# Mutating a nanobody against a DUF4160 protein

The target is a DUF4160 domain-containing protein from a Chloroflexota bacterium, possibly just one domain of it.

Target sequence: MPVVLRTRGYVFRFRAIDRSEPPHVHVNGNGGSAKVWLRPVRVAQQRGYSGRRIEEIRRIVQAHSADFEAAWFSFFAR

Starting nanobody: EVQLLESGGGLVQAGDSLRLSCAASGRTERLLTMGWFRQAPGKEREFVAAINVNTGRQYYADSVKGRFTISRDNAKNTVYLQMNSLKPEDTAIYYCAATEEIVDPDEVTAKDFDYWGQGTQVTVSS

A model of the two together, with the target as the first chain:
Amino acid sequence: MPVVLRTRGYVFRFRAIDRSEPPHVHVNGNGGSAKVWLRPVRVAQQRGYSGRRIEEIRRIVQAHSADFEAAWFSFFAR
Amino acid sequence: EVQLLESGGGLVQAGDSLRLSCAASGRTERLLTMGWFRQAPGKEREFVAAINVNTGRQYYADSVKGRFTISRDNAKNTVYLQMNSLKPEDTAIYYCAATEEIVDPDEVTAKDFDYWGQGTQVTVSS
């Protein structure tokens, strides 16, 4: 499962098993986990994060959403 | 398995321009970010610029914004650093670096990069 971004104590990664799903990223770190869709950016589910942390995660994913999408399609084209 | 080869360094006068090149070879298909760091004598390596190899999104350190431009060749795994309006404080060894991750410009450090070139010297005289 490739890590795609590390920042602010979060780790953002893809999972190979998710190839057939719409683009999204898995987040771990800072005491929680989350799944975030990329088209459009929306937190799908999460565990262990405060509302402030969720908004921080959403902003990070939004700021990099084009890069995450491009990486998703590049990763799963291989 | 990724090799990075820099070129284009040299000695110039303040106000001059230089263009650095970095060619990546080997197993490059997983790279997401390529960029440049520099190290002046007695200092730590510092971030200069980076580019996402898929989207072309560019990142710059504040000290070089407006003077340096990073670009890529879409047909090759090659990035360029165009350095304009050079100052004596730009004197450093410039290193190409690459990673399989996206980088966050607010937290980018040398530790985010897995592959490094040998470096090319840039010297800017007064």

The site spans target residues V3 to R8, mostly a strand, and a helical face from A63 to S74, with R78 just beyond. Numbering is sequential along each chain rather than by an antibody scheme.

All structures are predicted, and every outcome comes from a computed interface score, not a measurement. Each variant carries mutations in the template, the best nanobody so far.

## L32S, V103T and E107H

Problem: In the nanobody, L32 rests against target A71, V103 grazes target L5 and H64, and E107 hydrogen-bonds to target T7 and the R8 backbone. How do serine, threonine and histidine fare in their places?

Solution: The variant ranks far lower. S32 has no stable contact, T103 remains peripheral, and H107 only brushes T7 and R8. Losing both a hydrophobic contact and the glutamate's hydrogen bonds probably explains the drop.

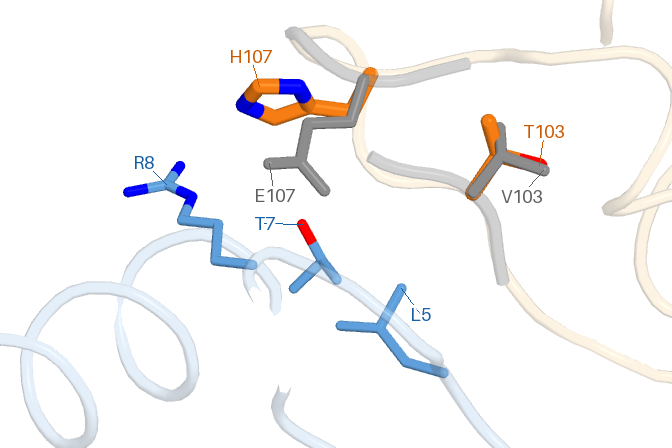
E107H and V103T beside target L5, T7 and R8, with old side chains gray, new ones orange and target residues blue. The close-ups each come from a single predicted structure, whose polar contacts are dashed; a bond that most other predictions lack is treated as absent in the text.

## N54L and I102L

Problem: N54 in CDR2 lies against target A70. I102 in CDR3 pairs its backbone with target V4 and packs among V4, L5, H64, D67 and F68. What happens when both become leucine?

Solution: This variant ranks higher and becomes the template. L54 still covers A70, and L102 keeps those contacts except H64. Nanobody N52 gains a hydrogen bond to target D67, and D104 a salt bridge to target R8. Leucine plausibly suits the nonpolar A70 better than asparagine, but either mutation could be responsible.

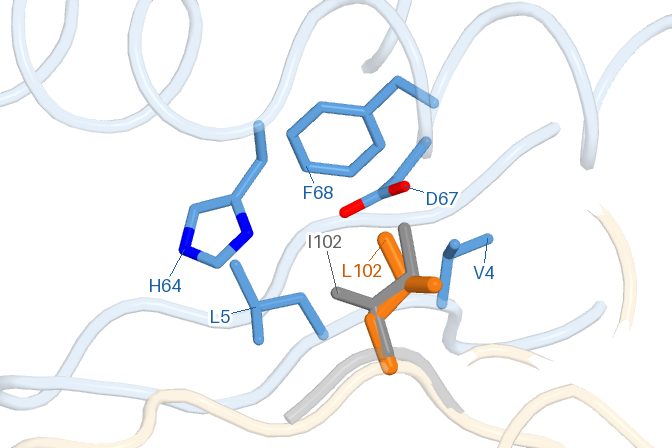
I102L among target V4, L5, H64, D67 and F68.

## E101K and D104L

Problem: E101 lies along target V3, V4 and R6, forming a salt bridge with R6. D104 bonds to target T7 and R8. What follows from replacing these acids with lysine and leucine?

Solution: By the score, the variant is inferior. K101 touches only V3 and V4, while L104 packs against target L5, T7 and H64. Both salt bridges vanish, as does nanobody D106's to R8. Lysine's positive charge near R6 is a likely liability.

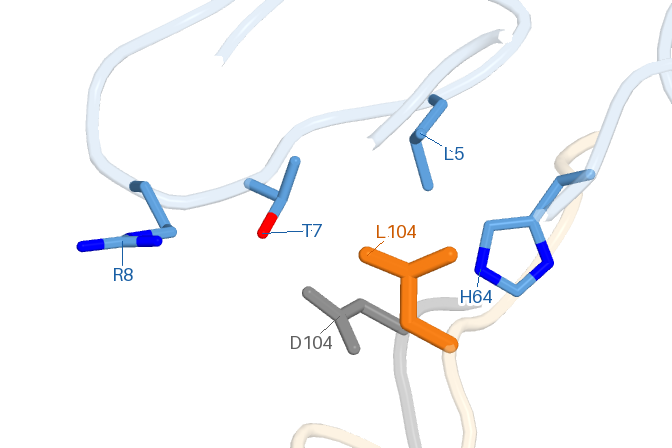
D104L with target L5, T7, R8 and H64.

## L54Y

Problem: L54 sits against target A70. How does a tyrosine compare?

Solution: It ranks far lower, and the model no longer places the nanobody reliably. This lone mutation suggests that a large, rigid ring fits poorly against the helix.

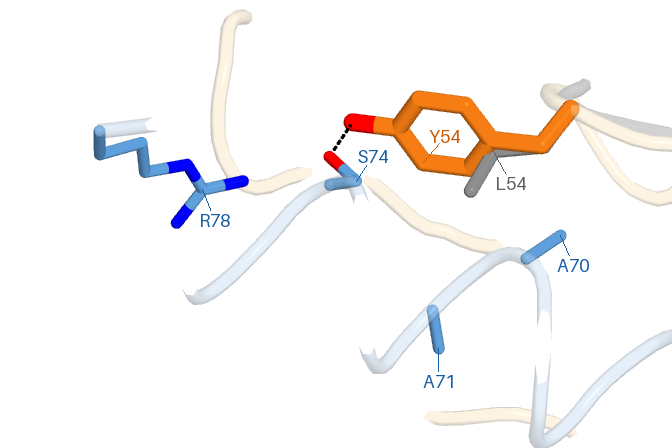
L54Y near target A70, A71, S74 and R78.

## R57L, L102K and D106T

Problem: R57 forms a salt bridge with target D67 and a hydrogen bond with the A63 backbone. L102 occupies the patch around target V4, L5 and F68, and D106 pairs with target R8. What do leucine, lysine and threonine do here?

Solution: The result is far inferior by the score, with no trustworthy binding mode. Burying a lysine in a largely hydrophobic patch is probably costly, though two salt-bridge partners are removed as well.

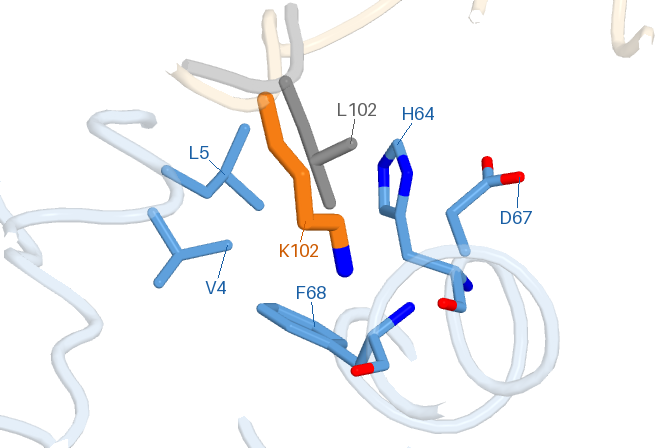
L102K, overlaid on the template's pose, with target V4, L5, H64, D67 and F68.

## E29T, Y59Q and D104N

Problem: E29 grazes target R78, Y59 hydrogen-bonds to target D67, and D104 engages target T7 and R8. Where does a variant with three neutral polar replacements rank?

Solution: It ranks lower. T29 and Q59 make no lasting contact, and N104 keeps the T7 hydrogen bond without the salt bridge. Nanobody D106 also loses its bridge to R8. The combined loss of polar contacts may be the cause.

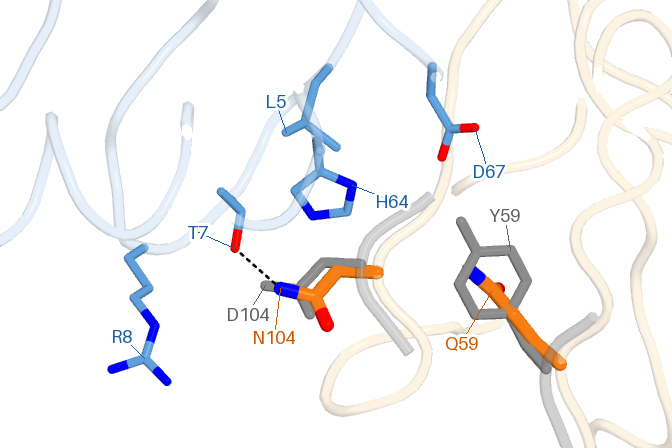
D104N and Y59Q with target L5, T7, R8, H64 and D67.

## L54I and Y59G

Problem: L54 covers target A70, and Y59 bonds to target D67. What is the effect of isoleucine at the first and glycine at the second?

Solution: The template stays, as this variant ranks far lower. I54 scarcely reaches A70, and G59 has no stable contact. Isoleucine branches closer to the backbone and may lack leucine's reach, while glycine could loosen the framework around CDR2.

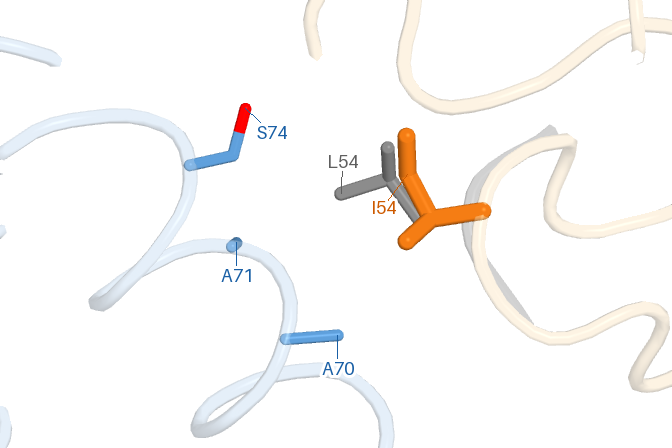
L54I beside target A70, A71 and S74.

## L54I and D104F

Problem: Again L54, on target A70, becomes isoleucine, now with phenylalanine replacing D104, the partner of target T7 and R8. How does this pair fare?

Solution: The score finds it far inferior, and its placement on the target is uncertain. Two steep drops cast suspicion on I54, but it is never tested alone, and F104 may crowd the strand.

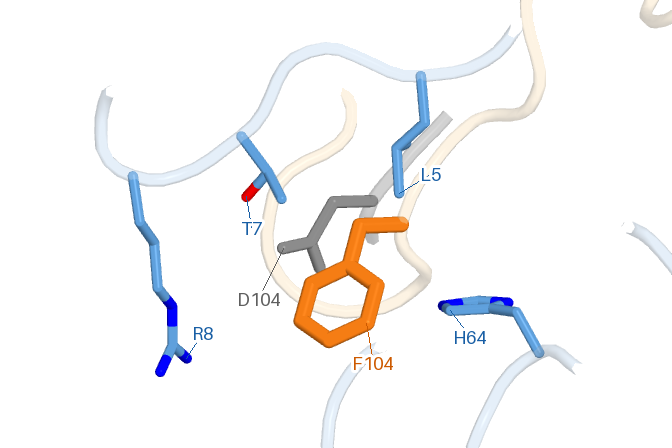
D104F near target L5, T7, R8 and H64.

## E101M and D104M

Problem: E101 and D104 form salt bridges with target R6 and R8, respectively. What if both become methionine?

Solution: The variant ranks about level, and the template is retained. M101 packs along target V3, V4 and R6, and M104 against L5, T7 and H64. Nanobody E107 gains a salt bridge to R8, while Y59 loses its bond to target D67. Flexible, neutral side chains apparently can offset the lost bridges, which strengthens the suspicion about K101's charge.

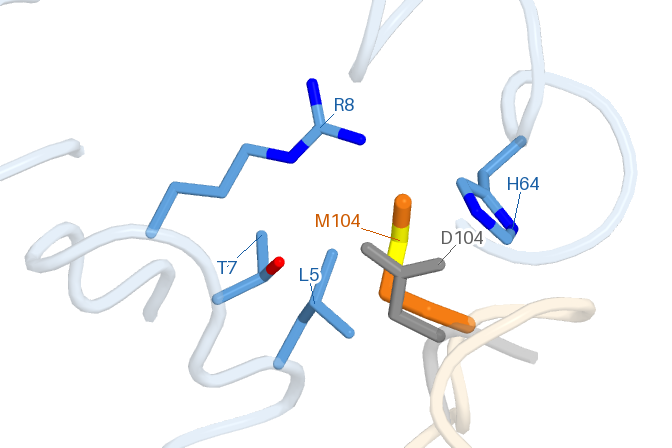
D104M with target L5, T7, R8 and H64.

## E29S, D106G and D112L

Problem: E29 lightly touches target R78, D106 pairs with target R8, and D112 has no stable contact. What comes of exchanging these acids for serine, glycine and leucine?

Solution: The variant is superior by the score, and all three mutations enter the template. S29 brushes target S74, L112 brushes target R6, and G106 makes no lasting contact. Nanobody D104 now packs against and hydrogen-bonds to target H64. Glycine may let CDR3 settle differently, but no mutation can be credited individually.

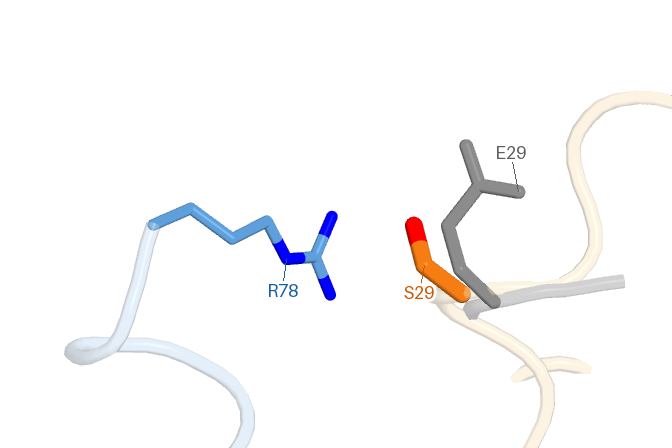
E29S with target R78.

## S29W, R30Y and T55M

Problem: S29 grazes target S74, R30 lies against the like-charged target R78, and T55 hydrogen-bonds to target D67. How do tryptophan, tyrosine and methionine compare?

Solution: Together they rank far lower. W29 finds no stable partner, and Y30 hardly meets R78. M55 packs against target D67 and A70 without the hydrogen bond, and nanobody N52 loses its bond to D67 too. Disrupting this network probably outweighs any relief of charge repulsion.

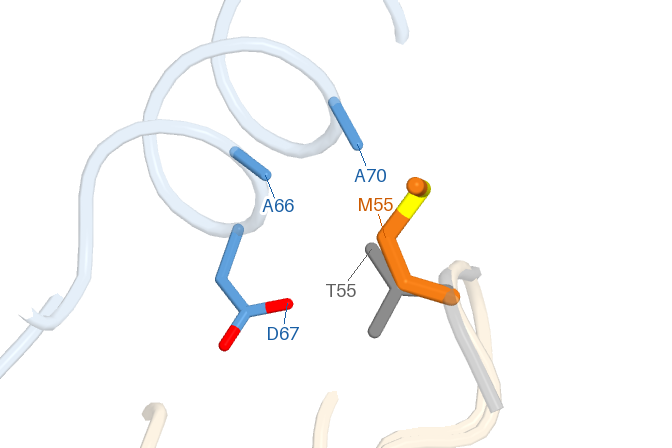
T55M beside target A66, D67 and A70.

## S29D, E101N and D104E

Problem: S29 skims target S74, E101 spans target V3, V4 and R6, and D104 bonds to target T7, R8 and H64. What do aspartate, asparagine and glutamate change?

Solution: This variant is inferior by the score. D29 still skims S74. N101 bonds to the V3 backbone and touches V4 but loses R6, while E104 keeps R8 and H64 but loses T7. Asparagine may be too short to cover the strand.

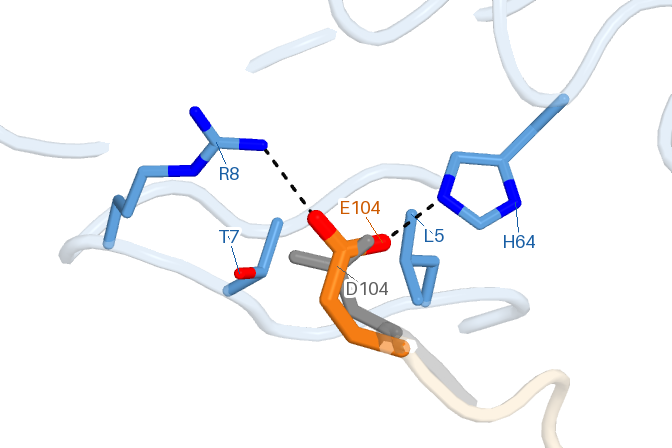
D104E with target L5, T7, R8 and H64.

## S29D and T109S

Problem: S29 only just meets target S74, and T109 has no lasting contact. Do aspartate and serine alter the ranking?

Solution: The ranking is essentially unchanged, so the template stays. Both new residues remain peripheral. The preceding drop therefore probably comes from position 101 or 104.

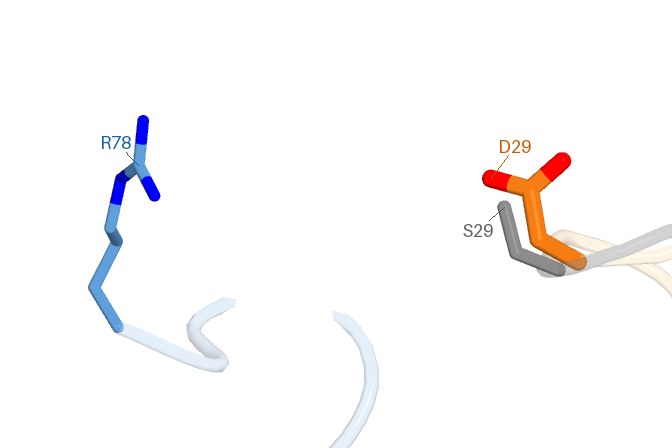
S29D with target R78.

## D104A

Problem: D104 hydrogen-bonds to target T7 and H64 and forms a salt bridge with R8. What happens when it is trimmed to alanine?

Solution: The two designs rank about equally, and D104 is kept. A104 merely brushes target L5, T7 and H64. The aspartate's bonds seem to add little overall, perhaps because they only repay the cost of shedding water. This also points toward position 101 in the earlier drops with K101 and N101.

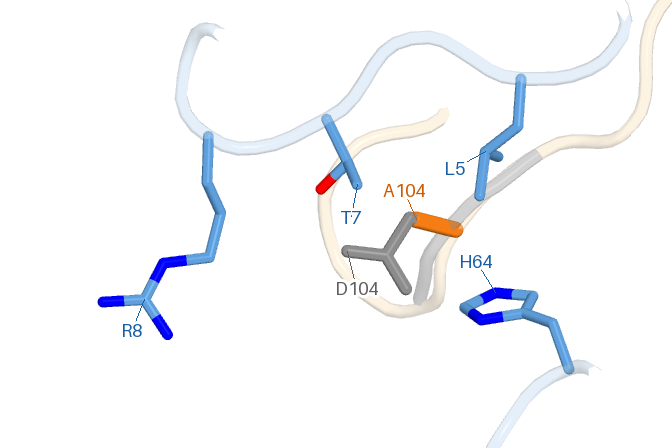
D104A near target L5, T7, R8 and H64.

## S29L, E101D and L102A

Problem: S29 grazes target S74, E101 reaches target R6, and L102 nestles against target V4, L5, D67 and F68. How do leucine, aspartate and alanine perform?

Solution: The variant ranks far lower, and no dependable complex is predicted. Alanine likely leaves the hydrophobic patch unfilled, and the shorter acid may miss R6, though the effects cannot be separated.

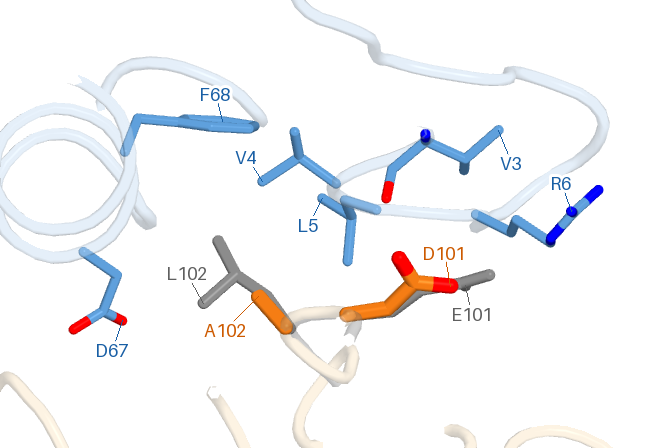
L102A and E101D, overlaid on the template's pose, with target V3, V4, L5, R6, D67 and F68.

## N52V

Problem: N52 in CDR2 hydrogen-bonds to target D67. What does valine do in its place?

Solution: Valine ranks higher and is carried forward. V52 packs against D67, which still bonds to nanobody T55 and R57. With the carboxylate already partnered, a compact nonpolar neighbor may be more useful than another hydrogen bond.

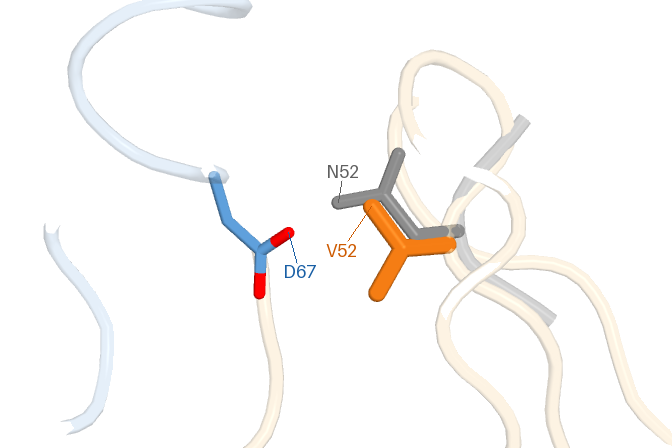
N52V beside target D67.

## What the target wants from a binder

The best design carries E29S, N52V, N54L, I102L, D106G and D112L. It ranks far higher than the start, and its interface is predicted with confidence.

Final nanobody: EVQLLESGGGLVQAGDSLRLSCAASGRTSRLLTMGWFRQAPGKEREFVAAIVVLTGRQYYADSVKGRFTISRDNAKNTVYLQMNSLKPEDTAIYYCAATEELVDPGEVTAKLFDYWGQGTQVTVSS

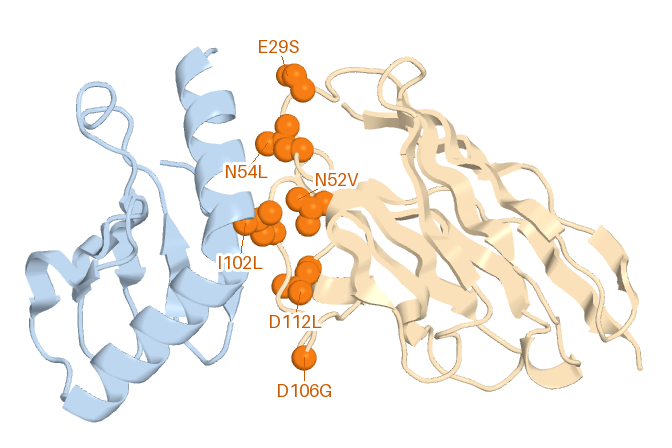
The final complex, with the target pale blue, the nanobody pale orange and side chains that differ from the start as orange spheres.

Along the target strand, the predictions favor leucine at nanobody position 102, pairing its backbone with V4 and filling the patch by L5 and F68. They also favor a long side chain at 101, glutamate or methionine, across target V3 and R6, and E107 bonding to target T7 and R8. Position 104 tolerates alanine, and the salt bridge from 106 is dispensable.

On the helix, they favor nanobody L54 and L32 over target A70 and A71, with T55 and R57 bonding to target D67 and V52 packed beside it.

The clearest thing to avoid is tyrosine at 54. Evidence from combined mutations also argues against isoleucine there, lysine or short polar residues at 101, lysine or alanine at 102, and removing the side chains that bond at 55, 57 and 107.